An acyl carrier protein from Micromonosporaceae poses a mixed chemical problem. Its largely helical binding site sets acidic side chains among aromatic and small aliphatic ones, so an antibody Fv has to deal with charge, shape and hydrogen bonding at once. All structures here are computed, and so is every verdict on whether binding rises, falls or holds; nothing was measured.

Target: MTADAIPPTEDIQQWLTERVAHYLDRAIADIEPDVPLAEYGVDSVYVASVFGEAEERYGVRLEPATAWDHPTVEALSKHLHSLLVLPAAPAEVPVGRAPE

Starting Fv: VH: EVQLLESGGGLVQPGGSLRLSCAASGFTFEKNDMAWVRQAPGKGLEWVSLLIQSNGRQYYADSVKGRFTISRDNSKNTLFLQMNRLRVEDTAVYFCVRIGQYGAKQSELWGRGTLVTVSS VL: DIQMTQSPSTLSASVGDRVTMTCRASQTIQKLLAWYQQKPGKAPKLLIYQASTLQSGIPSRFSGSGSGTEFTLTISSLQPDDVATYYCQQGYVLLTFGLGTKVEIK

Predicted starting complex, target first:
């Protein structure tokens, strides 16, 4: 994984906004980044569809319930970015590294 | 014109197998998530299985996990449910359901159901 | 799993009565609740989604309310055509149905 392969959070947010708008059949401008998805009527099955696209696009693993821990497009985008930067299973501290 | 038509139900002995089919028409089948829901005679609704279009993920109710398999053939606009090691408690009408997309719940579509009877 | 408890299991009322039934979830499901009507021998029909949004083509005598763990379906003036079983369904963790409330005319 390289820095060139990791999109910034803003790009993830734009993409996610577009996909949520698509599944809701609403204009992209109608999807506010700080409004909980459940308020748009997004349920776990619709989340599963969006997350299926995110898994294919970004190569991550997402469970639908994750949306309720990160309930807005903005929060989800930050979470997705964190998964790309910091893989879920961090490596053990290599021999010879010491905290200062 | 837009419809789901289930078939493949019938009488089977405990331990047997059946394969249900659901023929879809009048919409773009491959773009939709699909589900099976069942209803035992005189009882309530129970979801059985869900197939997510975007990544092919399959979900199952605990009562059928390991025994039932959901699948689809997009070239034939057909959803399937393979049911193995059937039990008497699997006796139900099985409904094919298109999960609503593009406007959420309001575009949900149900078939008329097919009866599965598991009896010795 | 999220358990959905409906009450009462059976409800008898006269034509014109206000009818109320409840659905309780074992954990919060926010507003991710749908109500269905089912008549014998028919597939279920969606009435209300997102707890309170009336489906197109459903008579305005039907209404829904609630959030979190407790939800209500109301029929403001019961009609003979409303004799059916009513199911709630949560959409928070995949989907689970309640056991239903059967509505009968006295």
């Amino acid at each position: 994984m390289t820095a060139d392969a990791i999109p910034p959070t803003e790009d993830i947010q734009q993409w996610l906004t577009e996909r949520v708008a698509h599944y809701l059949d609403r204009a992209i401008a109608d999807i506010e980044p700080d409004v909980p998805l459940a308020e748009y009527g997004v349920d776990s099955v619709y989340v599963a569809s969006v997350f299926g696209e995110a898994e294919e696009r970004y190569g991550v693993r997402l469970e639908p319930a994750t949306a309720w821990d990160h309930p807005t497009v903005e929060a989800l985008s930050k979470h997705l970015h964190s998964l790309l930067v910091l893989p879920a299973a961090p490596a053990e501290v290599p021999v010879g590294r010491a905290p200062e | 014109e837009v419809q789901l038509l289930e078939s493949g139900g019938g009488l089977v002995q405990p331990g047997g197998s059946l394969r249900l089919s659901c023929a879809a028409s009048g919409f773009t089948f491959e773009k939709n998530d699909m589900a099976w829901v069942r209803q035992a005679p005189g009882k309530g609704l129970e979801w059985v299985s869900l197939l997510i279009q975007s990544n092919g993920r399959q979900y199952y109710a605990d009562s059928v996990k390991g025994r039932f398999t959901i699948s689809r053939d997009n070239s034939k606009n057909t959803l399937f449910l393979q049911m193995n090691r059937l039990r008497v408690e699997d006796t139900a009408v099985y409904f094919c359901v298109r999960i609503g997309q593009y406007g959420a719940k309001q575009s949900e579509l149900w078939g008329r159901g097919t009866l599965v009877t598991v009896s010795s | 799993d999220i358990q959905m408890t409906q009450s009462p299991s059976t409800l008898s009322a006269s034509v014109g009565d206000r009818v109320t039934m409840t659905c309780r979830a074992s954990q919060t499901i926010q507003k991710l609740l749908a109500w269905y009507q089912q008549k014998p021998g028919k597939a279920p029909k969606l009435l209300i989604y997102q707890a309170s949004t009336l489906q197109s083509g459903i008579p305005s005598r039907f209404s829904g309310s609630g959030s979190g763990t407790e939800f209500t379906l109301t029929i403001s003036s019961l009609q003979p055509d409303d004799v059916a079983t009513y199911y709630c369904q949560q959409g928070y963790v995949l989907l689970t149905f309640g056991l239903g409330t059967k509505v009968e005319i006295k």

Numbering is sequential along each chain. Binder residues are marked heavy-chain or light-chain, and unmarked residues belong to the target. Each round is compared with the reference, the best design up to that point.

Round 1. Heavy-chain Asn55 in CDR-H2 packs against Gly52 and hydrogen-bonds to Glu55, while light-chain Leu32 in CDR-L1 touches Ala38, Asp43 and Trp68. Is heavy-chain p.Asn55Asp + light-chain p.Leu32Met a good or bad idea for binding?

Prediction: A bad idea; binding drops sharply. No reliable pose emerges. Aspartate cannot donate a hydrogen bond and may repel Glu55, though the methionine could also contribute.

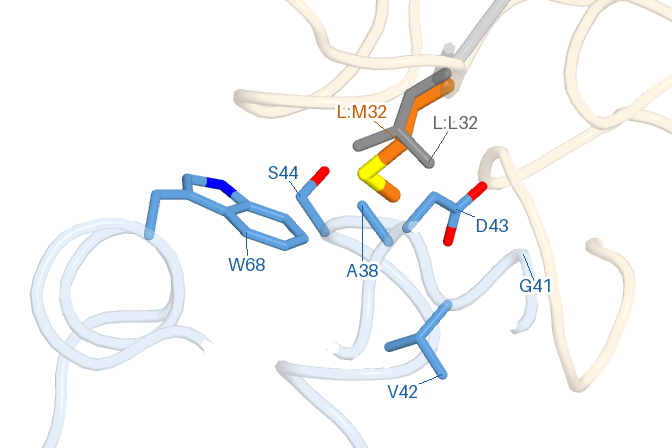
Light-chain p.Leu32Met on the reference pose near Ala38, Asp43 and Trp68, with the old side chain gray, the new one orange and target residues blue. Only one of the repeated predictions is pictured each time, with dashes for its possible hydrogen bonds; the text goes by what most predictions agree on, which may be fewer bonds.

Round 2. Heavy-chain Ser54 hydrogen-bonds to the Ser49 backbone and, like its neighbour heavy-chain Asn55, rests on Gly52. Is heavy-chain p.Ser54Gly + p.Asn55Asp a stronger or weaker binder than the reference?

Prediction: Much weaker. The model cannot place it confidently. Two losses now share the aspartate, which suggests charge repulsion, but removing the serine hydroxyl may matter too.

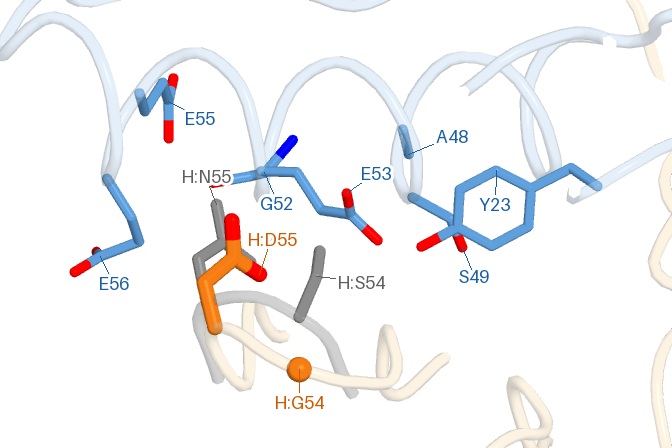
Heavy-chain p.Ser54Gly + p.Asn55Asp on the reference pose near Ser49, Gly52 and Glu55.

Round 3. Heavy-chain Ile52 sits against Ala48, and the backbone of light-chain Leu94 in CDR-L3 hydrogen-bonds to Ser44. What is the expected outcome of heavy-chain p.Ile52Tyr + light-chain p.Leu94Tyr?

Prediction: Probably greatly diminished binding. The pose is uncertain, so any reason is a guess: either ring might crowd this helix of small residues.

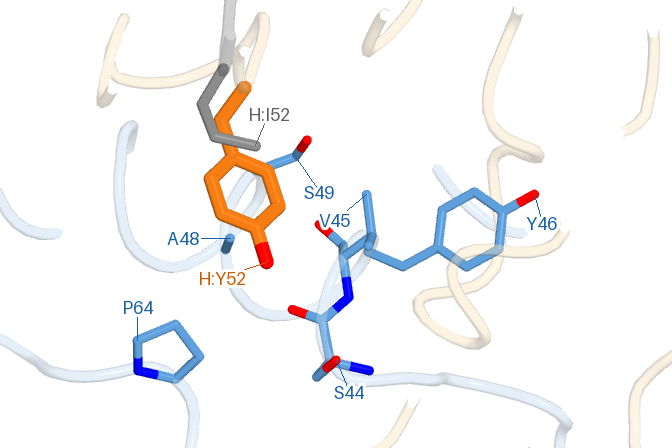
Heavy-chain p.Ile52Tyr on the reference pose near Val45, Ala48 and Ser49.

Round 4. Heavy-chain Tyr59 lies against Pro64, and light-chain Leu32 reaches Ala38, Asp43 and Trp68. Does heavy-chain p.Tyr59Glu + light-chain p.Leu32Met damage the interface?

Prediction: Yes, binding likely suffers badly. No dependable complex is found. Glutamate gives up a ring suited to proline and adds negative charge near Glu63, although the methionine again clouds the cause.

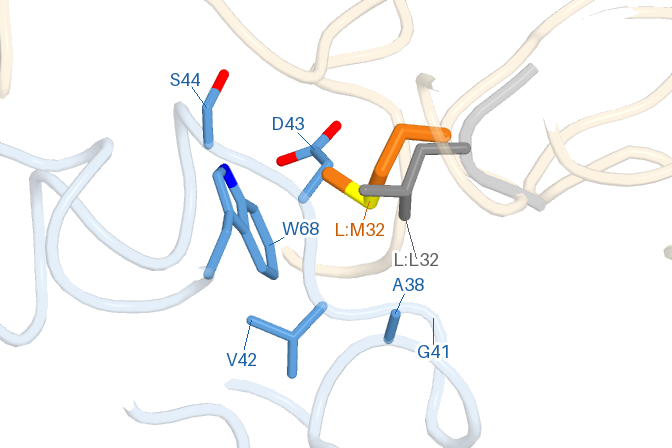
Light-chain p.Leu32Met on the reference pose near Ala38, Asp43 and Trp68.

Round 5. Light-chain Leu32 and light-chain Tyr92 both touch Trp68, the tyrosine also through a hydrogen bond from its own backbone. How does light-chain p.Leu32Phe + p.Tyr92Asp alter the interaction?

Prediction: It is severely diminished. Docking becomes unreliable. Phenylalanine may fit poorly, or aspartate may be unwelcome near Asp43.

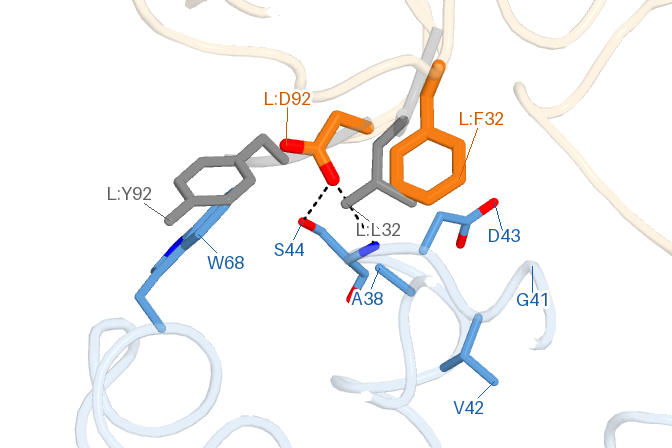
Light-chain p.Leu32Phe + p.Tyr92Asp near Ala38, Asp43 and Trp68.

Round 6. Light-chain Tyr92 meets Trp68, and light-chain Leu95 covers Val45. In the model, does light-chain p.Tyr92Leu + p.Leu95Trp tighten or loosen the complex?

Prediction: Neither; it is about unchanged, and the reference stays. Both new side chains keep their packing partners, though the hydrogen bonds to Trp68 and from heavy-chain Lys105 to Tyr46 disappear. Preserved hydrophobic contact may explain the tolerance.

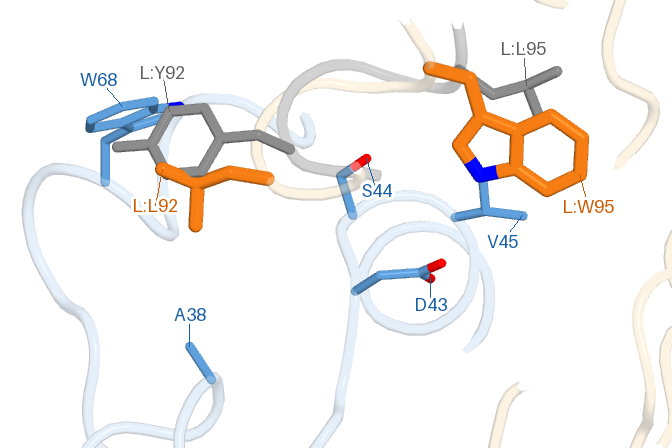
Light-chain p.Tyr92Leu + p.Leu95Trp near Val45 and Trp68.

Round 7. Heavy-chain Ser54 contacts Ser49 and Gly52, and light-chain Tyr92 contacts Trp68. Is heavy-chain p.Ser54Asp + light-chain p.Tyr92His a good idea or a bad one?

Prediction: Bad; affinity falls steeply. There is no trustworthy pose. The aspartate would lie near Glu53, making repulsion plausible, but the histidine cannot be cleared.

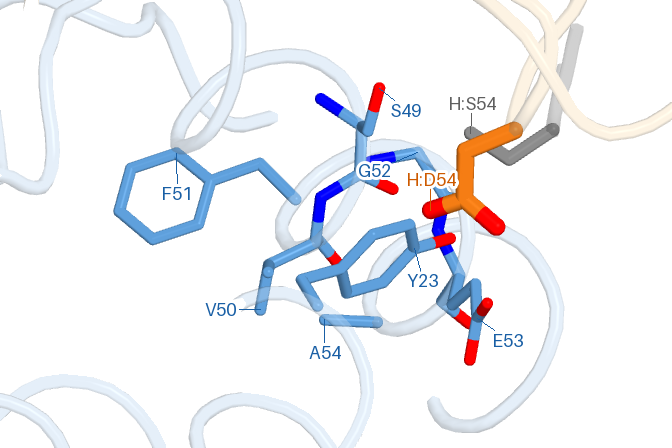
Heavy-chain p.Ser54Asp on the reference pose near Ser49, Gly52 and Glu53.

Round 8. Heavy-chain Asp33 in CDR-H1 hydrogen-bonds to Ser49. Heavy-chain Tyr102 in CDR-H3 packs against His22 and pairs backbones with Tyr23. Is heavy-chain p.Asp33Thr + p.Tyr102Gly stronger or weaker than the reference?

Prediction: Neither, about on par, so it is not kept. Threonine only grazes Val45 and Ser49, and glycine hardly reaches Tyr23, Leu24 and Asp25. Apparently neither original side chain is essential.

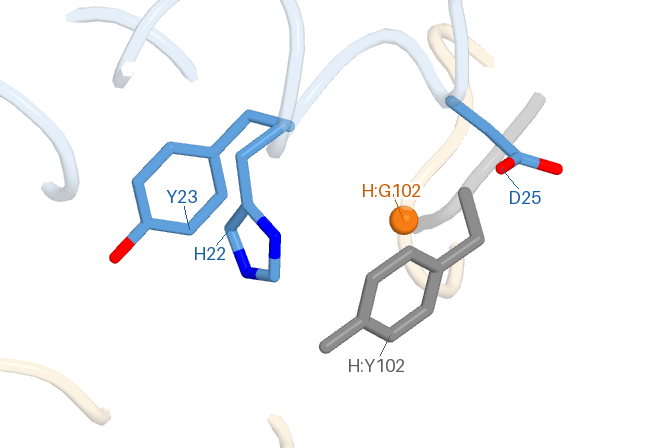
Heavy-chain p.Tyr102Gly near His22, Tyr23 and Asp25.

Round 9. Heavy-chain Tyr102 meets His22 and Tyr23, while the backbone of heavy-chain Lys105 hydrogen-bonds to Tyr46. What should we expect of heavy-chain p.Tyr102Leu + p.Lys105Tyr?

Prediction: Probably far poorer binding. The model settles on no clear pose. Since the original tyrosine seemed dispensable, suspicion leans toward replacing the lysine, which removes a positive charge and could reshape the loop.

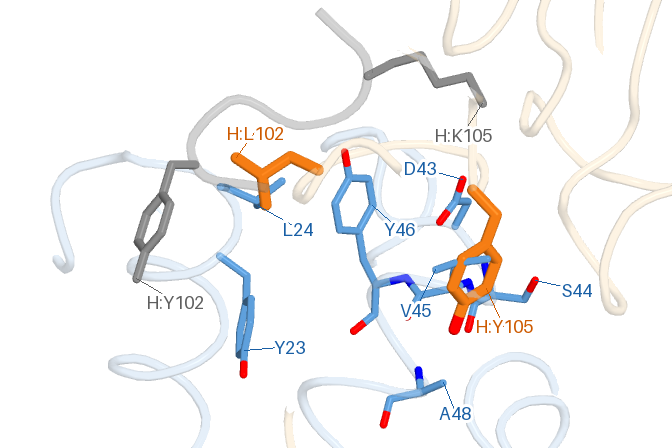
Heavy-chain p.Tyr102Leu + p.Lys105Tyr on the reference pose near Tyr23, Asp43 and Tyr46.

Round 10. Heavy-chain Tyr102 still lies by His22 and Tyr23, and light-chain Gln50 in CDR-L2 rests on Gly41. Does heavy-chain p.Tyr102Arg + light-chain p.Gln50Arg harm the interface?

Prediction: No, it likely benefits binding, and this becomes the reference. Heavy-chain Arg102 packs against Asp25 and forms a salt bridge with it. Light-chain Arg50 keeps the Gly41 contact, despite approaching the like-charged Arg26. The bridge is an attractive explanation, though neither arginine is tested alone.

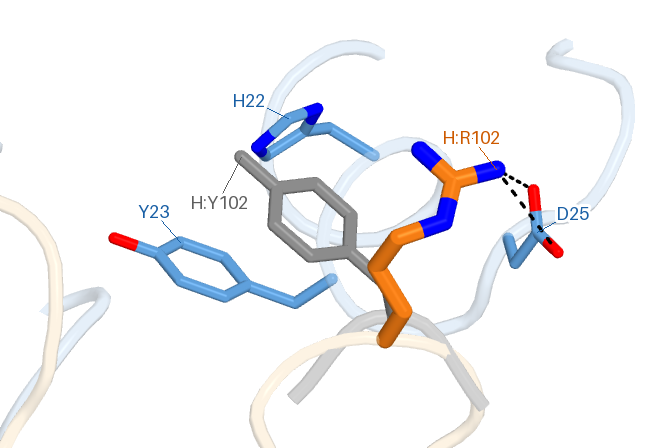
Heavy-chain p.Tyr102Arg near His22, Tyr23 and Asp25.

Round 11. Heavy-chain Arg57 forms salt bridges with Glu55 and Glu63, hydrogen-bonds to the Leu62 backbone and lies against Arg61. Light-chain Leu94 holds Ser44 through its backbone. What does heavy-chain p.Arg57Tyr + light-chain p.Leu94Met do to the interaction?

Prediction: It is greatly diminished. No convincing pose remains. Tyrosine cannot replace two salt bridges, which probably matters more than the mild move to methionine.

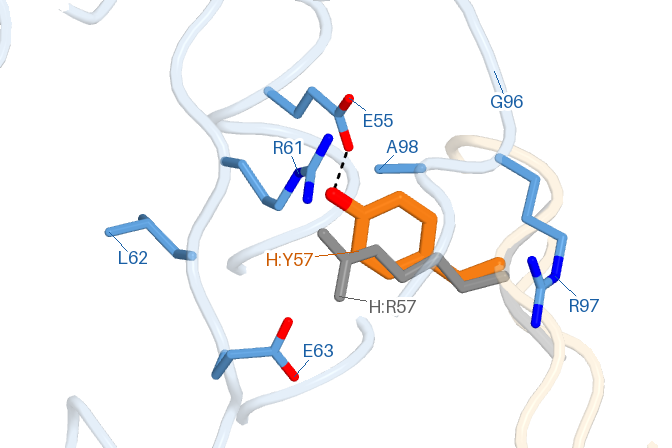
Heavy-chain p.Arg57Tyr near Glu55, Arg61, Leu62 and Glu63.

Round 12. Heavy-chain Ile99 packs against Val45, and light-chain Leu32 now touches Ala38, Gly41, Asp43 and Trp68. Does heavy-chain p.Ile99Asn + light-chain p.Leu32Phe tighten or loosen the modelled complex?

Prediction: It loosens it considerably. Asparagine still meets Val45, phenylalanine trades Gly41 for Val42, and light-chain Gln30 loses Ala38. These modest shifts hardly explain so large a drop; putting a polar amide against valine may be costly.

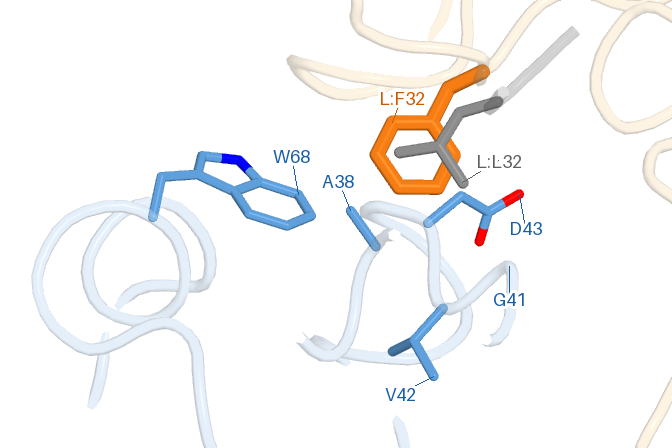
Light-chain p.Leu32Phe near Ala38, Val42, Asp43 and Trp68.

Round 13. Heavy-chain Ile52 and light-chain Leu95 cover Ala48 and Val45 respectively. Good idea or bad for binding: heavy-chain p.Ile52Thr + light-chain p.Leu95Ile?

Prediction: Bad; binding drops a long way. The pose is unresolved. A smaller, polar threonine may cover Ala48 poorly, or the altered branching may disturb packing at Val45.

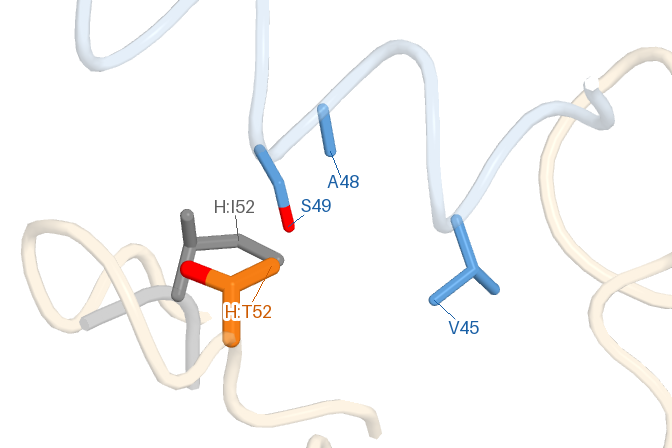
Heavy-chain p.Ile52Thr near Val45, Ala48 and Ser49.

Round 14. Heavy-chain Ile52 touches Ala48, and light-chain Leu32 spans Ala38, Gly41, Asp43 and Trp68. Does heavy-chain p.Ile52Val + light-chain p.Leu32Met bind more strongly or more weakly than the reference?

Prediction: More weakly. Valine keeps Ala48, but methionine retains only Asp43 and Trp68, and light-chain Gln30 also leaves Ala38. Thinner packing around Ala38 is a possible cause, as is the shorter valine.

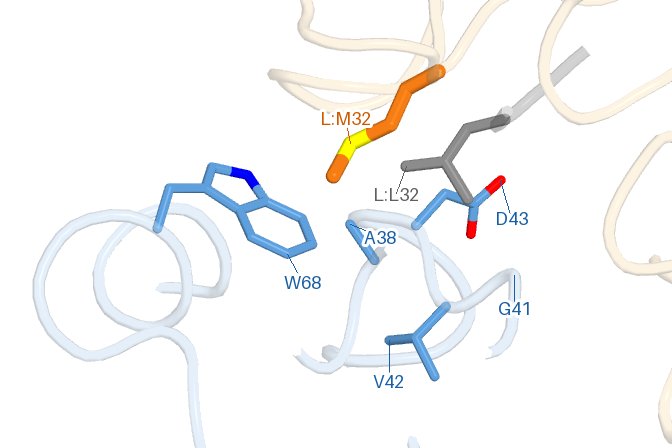
Light-chain p.Leu32Met near Ala38, Gly41, Asp43 and Trp68.

Round 15. Heavy-chain Ile52 rests on Ala48, while heavy-chain Gly103 shares a backbone hydrogen bond with Tyr23. What is the likely result of heavy-chain p.Ile52Phe + p.Gly103Glu?

Prediction: Probably much reduced binding. The binder cannot be positioned with confidence. The ring may be too bulky, and glutamate brings negative charge toward Asp25. Larger and smaller replacements for this isoleucine have all lost, always alongside another change.

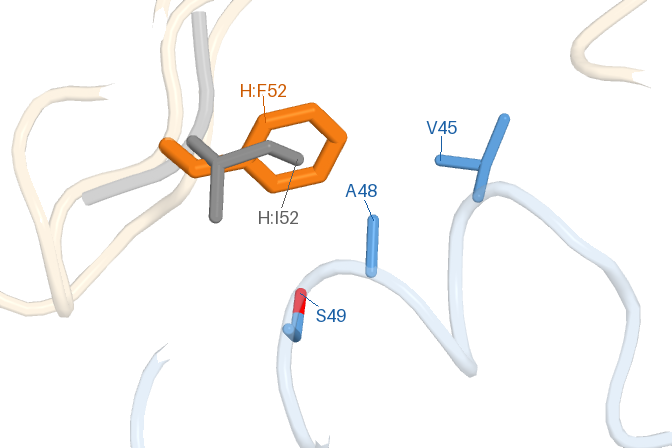
Heavy-chain p.Ile52Phe near Val45, Ala48 and Ser49.

Round 16. Light-chain Gly91 makes backbone hydrogen bonds to Ser44, and light-chain Tyr92 packs against and hydrogen-bonds to Trp68. Is light-chain p.Gly91Arg + p.Tyr92Lys damaging to the interface?

Prediction: No, binding likely improves, and both changes carry forward. Light-chain Arg91 keeps the Ser44 bonds and adds packing and a salt bridge with Asp43. Light-chain Lys92 preserves both Trp68 contacts, while heavy-chain Arg102 loses its packing on Asp25. Together the changes seem to add charge complementarity while sparing the CDR-L3 backbone bonds.

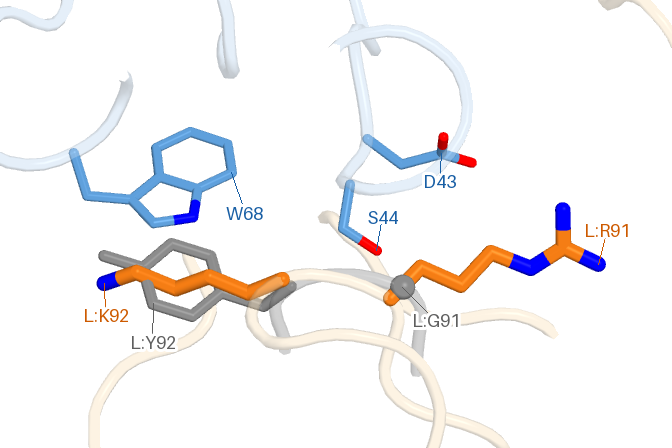
Light-chain p.Gly91Arg + p.Tyr92Lys near Asp43, Ser44 and Trp68.

Round 17. In this reference, heavy-chain Gly103 only brushes Tyr23, Leu24, Asp25 and Tyr46, and the backbone of light-chain Leu94 bonds to Ser44. How does heavy-chain p.Gly103Val + light-chain p.Leu94Gly affect the interaction?

Prediction: It is enhanced, and the variant becomes the reference. Valine packs against Tyr23, Leu24 and Tyr46 and pairs backbones with Tyr23, plausibly filling a hydrophobic gap. Glycine keeps the Ser44 bond, which needs no side chain. Their separate contributions are unknown.

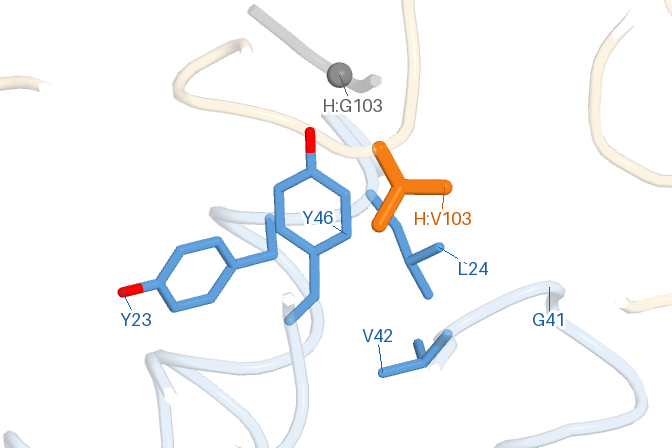
Heavy-chain p.Gly103Val near Tyr23, Leu24 and Tyr46, with the two binders superposed.

The best design overall carries heavy-chain p.Tyr102Arg + p.Gly103Val and light-chain p.Gln50Arg + p.Gly91Arg + p.Tyr92Lys + p.Leu94Gly. It is predicted to bind far better than the starting Fv, with a confidently modelled interface.

Final Fv: VH: EVQLLESGGGLVQPGGSLRLSCAASGFTFEKNDMAWVRQAPGKGLEWVSLLIQSNGRQYYADSVKGRFTISRDNSKNTLFLQMNRLRVEDTAVYFCVRIGQRVAKQSELWGRGTLVTVSS VL: DIQMTQSPSTLSASVGDRVTMTCRASQTIQKLLAWYQQKPGKAPKLLIYRASTLQSGIPSRFSGSGSGTEFTLTISSLQPDDVATYYCQQRKVGLTFGLGTKVEIK

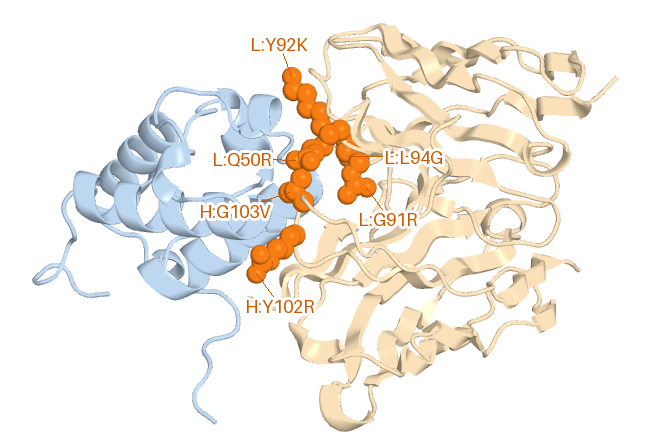
The whole final complex, with the target pale blue, the binder pale orange and side chains that differ from the start as orange spheres.

The predictions favor positive charge aimed at this target's acids: heavy-chain Arg57 at Glu55 and Glu63, heavy-chain Arg102 at Asp25, and light-chain Arg91 at Asp43. Between these, they favor aliphatic packing, with heavy-chain Ile52 on Ala48, heavy-chain Ile99 and light-chain Leu95 on Val45, heavy-chain Val103 against Tyr23, Leu24 and Tyr46, and light-chain Leu32 between Ala38 and Trp68.

They also favor keeping neutral hydrogen-bonding side chains at heavy-chain 54 and 55, the ring of heavy-chain Tyr59 on Pro64, and the backbone bonds from CDR-L3 to Ser44 and from CDR-H3 to Tyr46. Light-chain 92 can meet Trp68 with tyrosine, leucine or lysine, and light-chain 94 can manage with glycine.

What they suggest avoiding is new acidic side chains at the interface and any replacement of heavy-chain Ile52 or light-chain Leu32, since every such variant is predicted to bind worse. Because the changes always come in pairs, each of these preferences remains an inference.